User: The target is ATP phosphoribosyltransferase from Dikarya.

Target sequence: MSPRFRLVFFVPPSAVSACKTAIFSAGAGRYPGQGNYTECCWTTPGTSQFRPGDAANPHIGKVGELETTEEVRVEALCASEDIARQAVEALKKAHPYEQPSYGVYRMENF

Starting minibinder sequence: GPIEVEGPASAYDSVLRLARERGIDEEALRRNLKIPEPFPGAAAYADAPVRYRIPADDPAITREDREYVARLLRSQ

Computed backbone of the complex, before any changes:
């Protein structure tokens, strides 16, 4: 039995649709078996925060001050390692940031 | 070579829209129009200037299209 993964990423609201389309085209969000549901994901609007350090780009926030922004958290199943790798590659292509905030988490088979 | 251009973070969405209206492939542009700074936060969608990077190695986007997008970013 192949391990399953959960892809989680964060994206500005205006780019959510493009990123979802990209990862679904790469095979994320599919539940094999009865029903064969596709385009499955969980989305949650939320607030991300950061504090720019001394080396930060001075045009992005103010150094030392806590900044916040609205982003959407997206979760989707990747039913195999190959799907997870392809979905991350597709995410990076669609995402407005060169280094998107994301994680890939291996799911236990309880 | 790749183009680096400074423009407001809020220009990202409007430039994608204007480029699409000109017939530039939006999916290809999303692959290529990037904000290199990690966690740009509120500044990514505010009036603060950010650095955009447009690589030169995608055949779906011509040199003229890359220069047009760069001009749009500068003009916002």
């Amino acid at each position: 039995m192949s391990p399953r993964f959960r892809l989680v990423f964060f994206v500005p609201p205006s780019a959510v649709s493009a990123c979802k389309t990209a990862i679904f085209s790469a095979g994320a969000g599919r539940y094999p078996g009865q029903g064969n549901y596709t385009e499955c994901c969980w989305t949650t609007p939320g607030t991300s925060q950061f504090r720019p350090g001394d080396a930060a780009n001075p045009h992005i926030g103010k150094v030392g001050e806590l900044e916040t922004t609205e982003e959407v958290r997206v979760e989707a199943l990747c039913a195999s390692e190959d799907i997870a790798r392809q979905a991350v590659e597709a995410l990076k292509k669609a995402h407005p940031y060169e280094q998107p905030s994301y994680g890939v988490y291996r799911m236990e088979n309880f | 070579g790749p183009i680096e251009v400074e423009g407001p973070a809020s220009a990202y969405d409007s430039v994608l829209r204007l480029a699409r209206e000109r017939g530039i492939d939006e999916e290809a542009l999303r692959r290529n129009l990037k904000i290199p700074e990690p966690f740009p936060g509120a500044a990514a969608y505010a009036d603060a200037p950010v650095r955009y990077r447009i690589p030169a190695d995608d055949p779906a986007i011509t040199r003229e299209d890359r220069e047009y997008v760069a001009r749009l970013l500068r003009s916002q």

All structures and effects on binding here are computational predictions, not experimental measurements.

What do the binder mutations K34F and A42V do in the first step?

Expert: They are predicted to destabilize the complex greatly. Binder Lys34 hydrogen-bonds to the backbone of target Lys92, Lys93 and His95, while binder Ala42 only grazes target Phe50. The variant has no reliable pose. Phenylalanine's side chain cannot donate those bonds, a plausible cause, though Val42 may contribute.

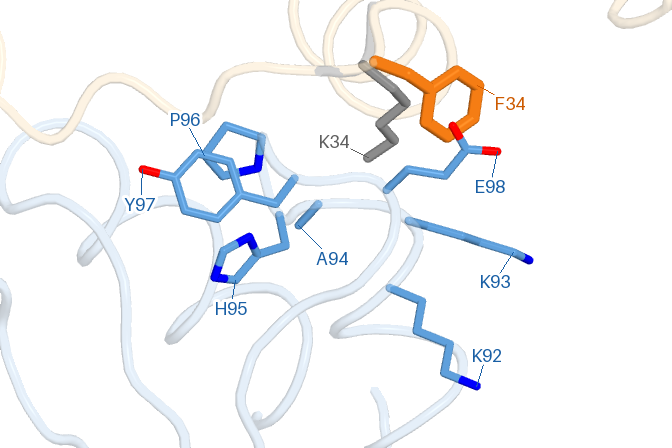
K34F overlaid on the earlier pose near target Lys92 to Glu98, with the old side chain gray, the new one orange and target residues blue. Each close-up shows one of several predicted models, with close polar atoms joined by dashes; only those that persist from model to model count as bonds in the text.

User: What about P40M with R53Y?

Expert: Strong destabilization is predicted, and the binding mode becomes uncertain. The binder's loop residue Pro40 brushes target Phe50 and Tyr97, and its third-strand Arg53 forms a salt bridge with target Glu98. Neutral tyrosine cannot keep that charge pairing, and methionine may loosen the loop.

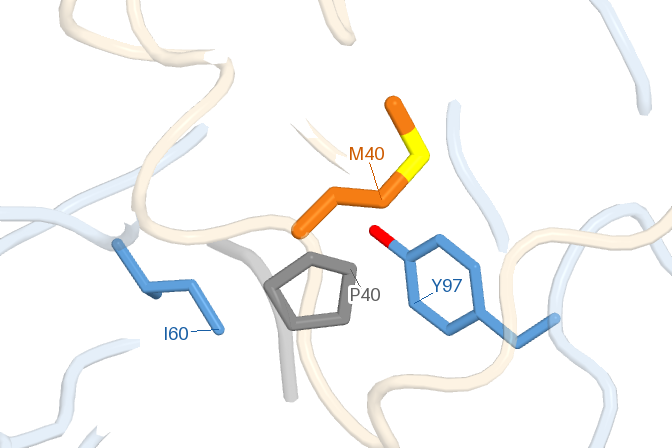
P40M with target Ile60 and Tyr97.

User: And K34Q with P40A?

Expert: This pair is also predicted to destabilize the complex severely, leaving no dependable pose. Glutamine can donate hydrogen bonds, but it is shorter than lysine and uncharged, so it may suit the target's backbone carbonyls less well. Losing the binder's rigid Pro40 could matter too.

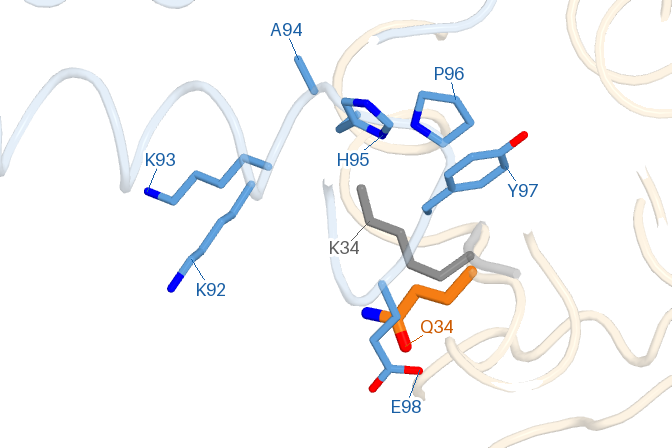
K34Q overlaid on the earlier pose near target Lys92 to Glu98.

User: How do R30G and Y45P fare?

Expert: The complex is predicted to be much less stable. Arg30, in the binder's second helix, rests against target Ala18, and the binder's loop residue Tyr45 against target Pro12. The variant cannot be placed reliably. Glycine removes a side chain and may weaken the helix, while proline may distort the loop.

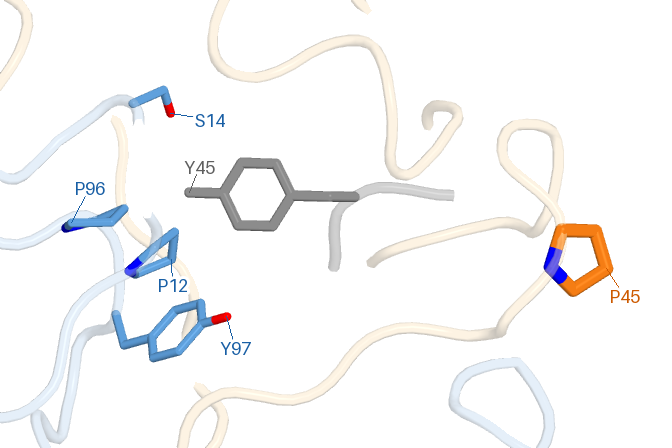
Y45P overlaid on the earlier pose near target Pro12, Ser14, Pro96 and Tyr97.

User: What happens with Y45H and P55A?

Expert: They are predicted to stabilize the complex, and both carry forward into the best design so far. Binder His45 gives up the tyrosine's contact with target Pro12, and binder position 55 has no consistent target contact before or after. Binder Phe39 now meets target Phe50, so the loop may settle differently, but the contacts offer no clear explanation.

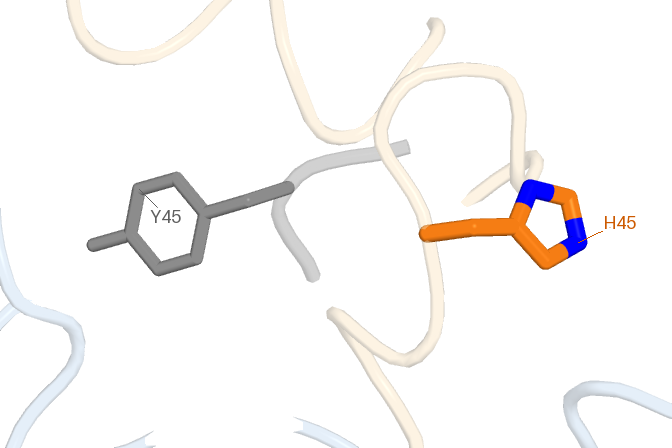
Y45H with the old binder overlaid on the new pose and no target residue near enough to draw.

User: What do P36V and F39I do on that background?

Expert: Stabilization is predicted, so both are kept. In the binder's loop, Val36 touches target Glu98 more lightly than proline did, and Ile39 lacks phenylalanine's steady contact with target Phe50. Meanwhile, binder Pro40, Ala42 and His45 gain contacts with target Ser101, Phe50 and Glu67, respectively. The benefit may come from repositioning the loop.

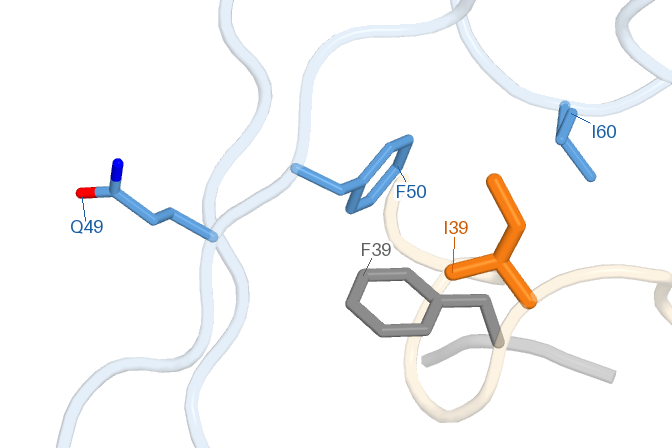
F39I with target Gln49, Phe50 and Ile60.

User: How about E37H with I61L?

Expert: This step is predicted to stabilize the complex and becomes the best design so far. Binder Glu37 lay against target Tyr97, whereas His37 meets target Phe50, a reasonable partner for its ring. Binder position 61 makes no steady contact either way. The binder's Pro40 and His45 let go of target Ser101 and Glu67, but its Gly41 and Ala44 gain backbone hydrogen bonds to target Gln99 and Tyr97. Those bonds may explain the gain, though neither mutation is tested alone.

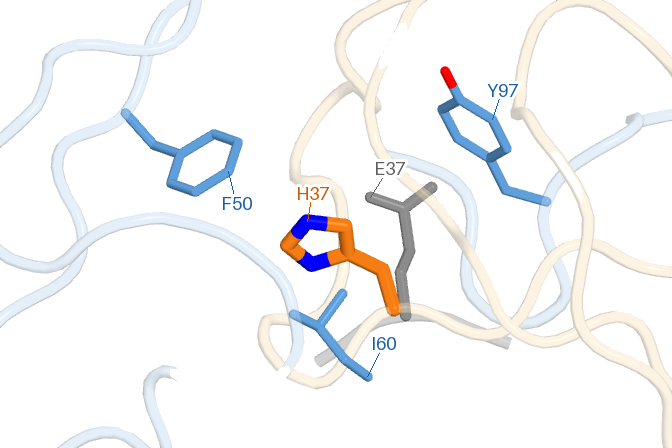
E37H with target Phe50, Ile60 and Tyr97.

User: What follows from Y12L and I35Y?

Expert: A large loss of stability is predicted, with no trustworthy pose. Tyr12, in the binder's first helix, leans on target Pro96. Ile35, in its second strand, contacts target Tyr97 and pairs backbone to backbone with target Pro96 and Glu98. A bulky tyrosine may disturb that pairing, and leucine may fit the proline less well than a ring does.

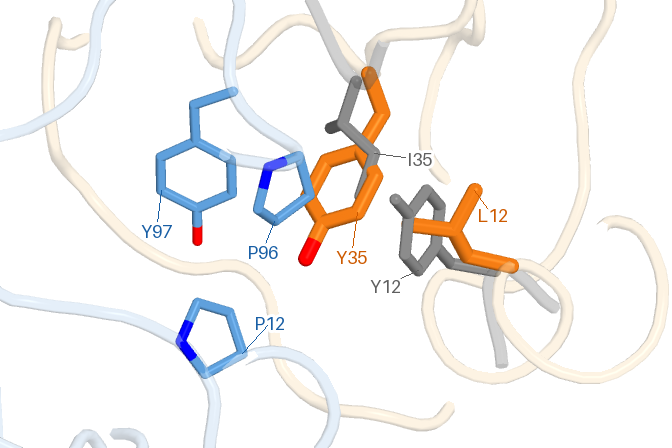
I35Y and Y12L with target Pro12, Pro96 and Tyr97.

User: And K34W with R53K?

Expert: They are predicted to destabilize the complex, so the pair is dropped. Binder Trp34 still lies against target Tyr97 and Glu98 and bonds to the backbone of target Lys92, but loses the bonds to Lys93 and His95. Binder Lys53 keeps the salt bridge to target Glu98, which binder Val36 now contacts more fully. The lost hydrogen bonds seem the likelier cause.

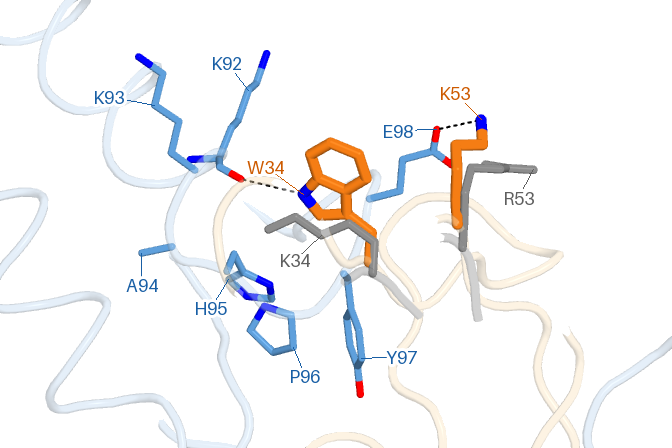
K34W and R53K with target Lys92 to Glu98.

User: What is the effect of R30Q and I35H?

Expert: The prediction is a sharply destabilized complex whose arrangement is unclear. Histidine puts a polar ring where binder Ile35 offers a hydrophobic surface to target Tyr97, and glutamine shortens the binder side chain that reaches target Ala18. Either could be responsible.

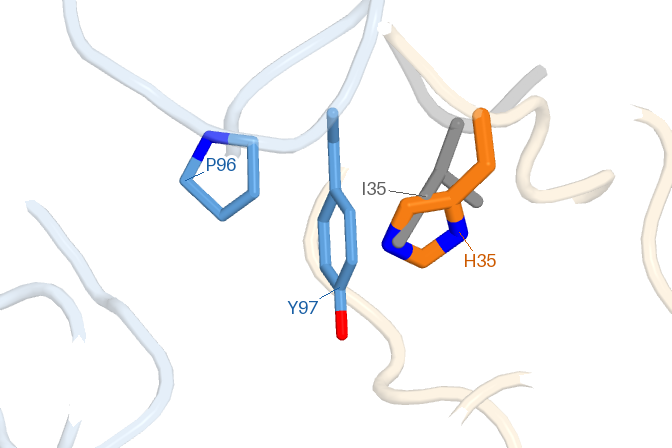
I35H with target Pro96 and Tyr97.

User: Suppose the mutations are Y12I and R30E.

Expert: These are predicted to destabilize the complex heavily, and no credible pose emerges. The binder loses the aromatic ring lying on target Pro96, and its arginine beside target Ala18 becomes shorter and oppositely charged. Both helices may therefore sit less well against the target.

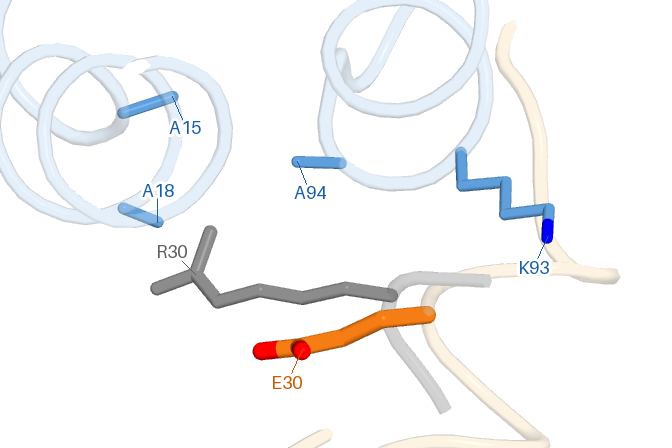
R30E with target Ala15, Ala18, Lys93 and Ala94.

User: What about R30V with P40I?

Expert: Marked destabilization is predicted. Binder Val30 contacts target Ala94 instead of Ala18, and binder Ile40 only skims target Ser48, Phe50 and Ser101, where proline rested on Gln99. Backbone hydrogen bonds from binder Arg31, Gly41 and Ala44 to target Lys93, Gln99 and Tyr97 also disappear, suggesting that both helix and loop shift.

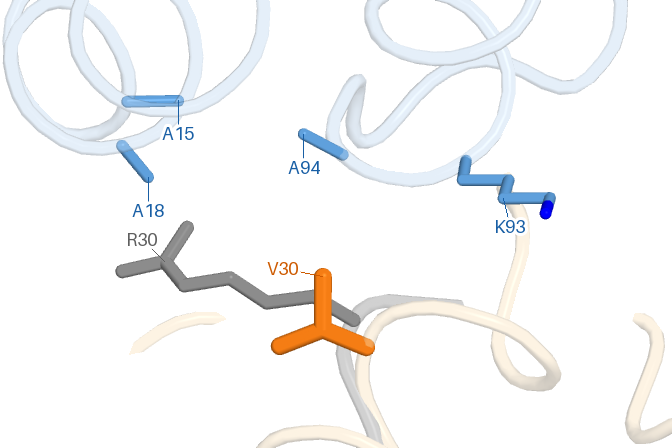
R30V with target Ala15, Ala18, Lys93 and Ala94.

User: How does the step with K34Y and I39L turn out?

Expert: It is predicted to destabilize the complex greatly, with no well-defined pose. Binder Ile39 touches target Phe50 in the best design so far, and leucine is a conservative replacement. Suspicion falls more on binder Tyr34, whose hydroxyl is unlikely to replace lysine's bonds to the target backbone, though the effects are not separated.

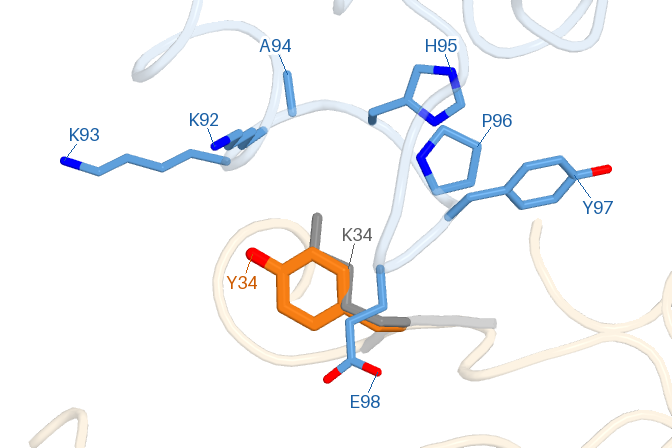
K34Y with target Lys92 to Glu98.

User: And L33E with I35Y?

Expert: A far less stable complex is predicted, and the binder's placement is unresolved. Binder Leu33 has only a glancing contact with target Pro96, but a charge there could unsettle the strand. Binder Tyr35 may again be too bulky beside target Tyr97, although it always comes with another mutation.

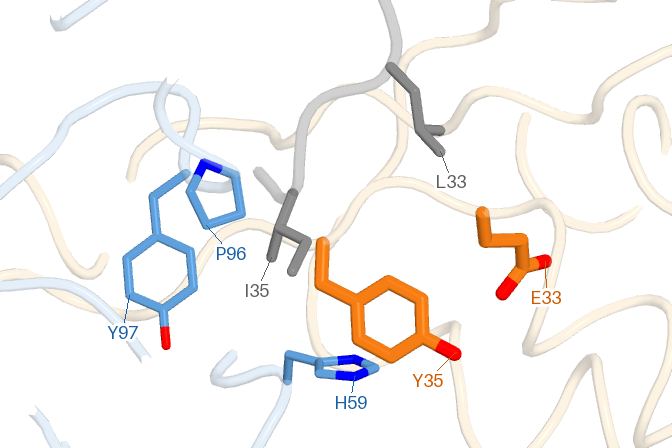
I35Y and L33E with target His59, Pro96 and Tyr97.

User: What do I35L and R53E do?

Expert: Together they are predicted to destabilize the complex strongly. Binder Leu35 keeps the backbone pairing and rests on target Pro96 as well as Tyr97, and binder His45 regains target Glu67. However, binder Glu53 replaces the salt bridge with a negative charge close to target Glu98. That repulsion is the most plausible cause.

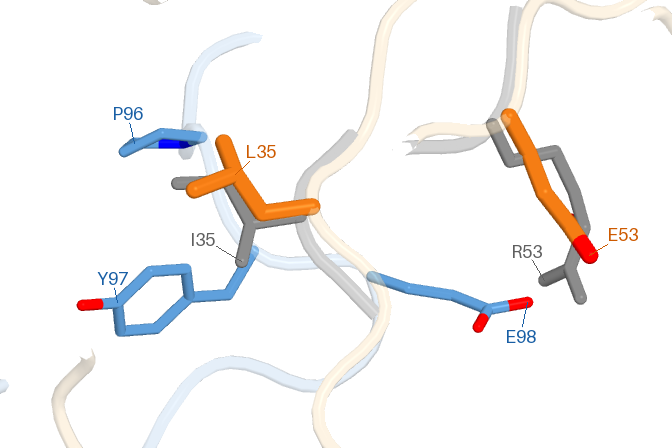
I35L and R53E with target Pro96, Tyr97 and Glu98.

User: How about Y12E and A43S?

Expert: Predicted stability drops steeply. Binder Ser43 keeps alanine's contact with target Glu71, adds a hydrogen bond to it and touches target Tyr97. Binder Glu12 still meets target Pro96, but binder Asp13 now touches target Ser14 without hydrogen-bonding to it. A carboxylate is probably a poorer partner for proline than an aromatic ring, which may outweigh the added bond.

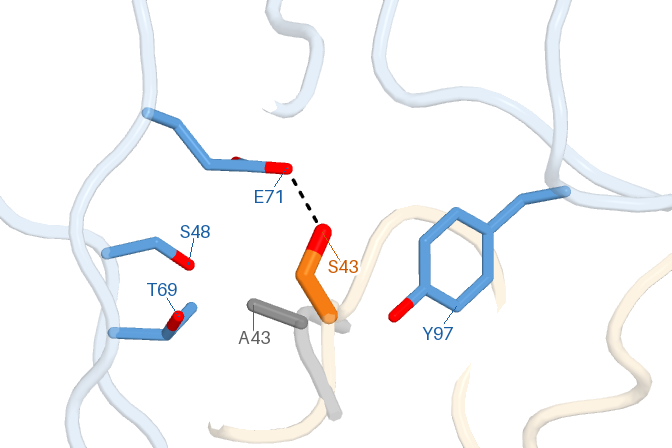
A43S with target Ser48, Thr69, Glu71 and Tyr97.

User: What happens with S14T and R53K in the binder?

Expert: They are predicted to stabilize the complex, and both are kept. Binder Lys53 preserves the salt bridge with target Glu98, while position 14, in the binder's first helix, has no steady target contact as serine or threonine. The contacts do not explain the gain. The result does suggest that Trp34 was the liability when K34W accompanied R53K.

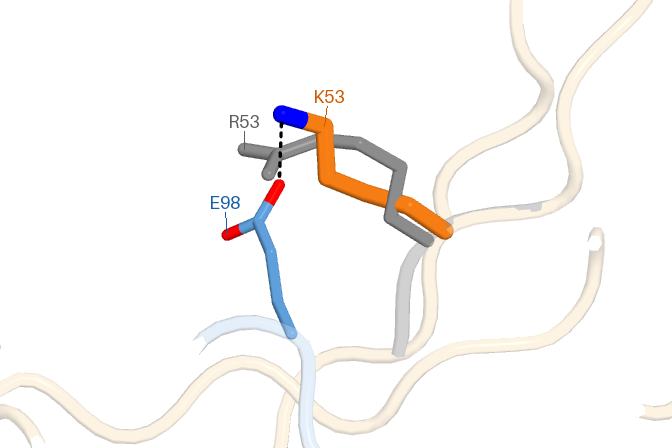
R53K with target Glu98.

User: Which design is best overall?

Expert: The one just reached, carrying S14T, P36V, E37H, F39I, Y45H, R53K, P55A and I61L. Its complex is predicted to be far more stable than the starting one, with a confidently modelled interface.

Final sequence: GPIEVEGPASAYDTVLRLARERGIDEEALRRNLKIVHPIPGAAAHADAPVRYKIAADDPALTREDREYVARLLRSQ

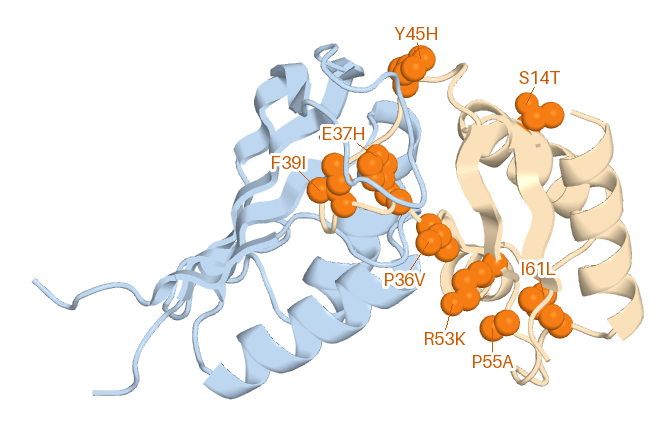
The whole final complex, with the target pale blue, the binder pale orange and side chains that differ from the start as orange spheres.

User: What does this target want from a binder?

Expert: The predictions favor a binder built around the target stretch from Lys92 to Gln99. Binder Lys34 supplies a flexible, charged donor for the backbone of target Lys92, Lys93 and His95. Binder Ile35 pairs with the backbone of target Pro96 and Glu98 and sets an aliphatic side chain against Tyr97. At binder position 53, a positive charge, lysine or arginine, complements target Glu98.

Around that core, they favor the binder's aromatic Tyr12 on target Pro96, its Asp13 bonded to target Ser14 and its long Arg30 against target Ala18. In the binder's loop, His37 and Ile39 cover target Phe50, Pro40 rests on target Gln99, and small Gly41 and Ala44 bond through their backbones to target Gln99 and Tyr97.

The predictions disfavor designs with aromatics or glutamine at binder position 34, rings at 35, a negative charge at 53, or replacements for Tyr12, Arg30 and Pro40. Because the mutations come in pairs, each of these preferences remains an inference.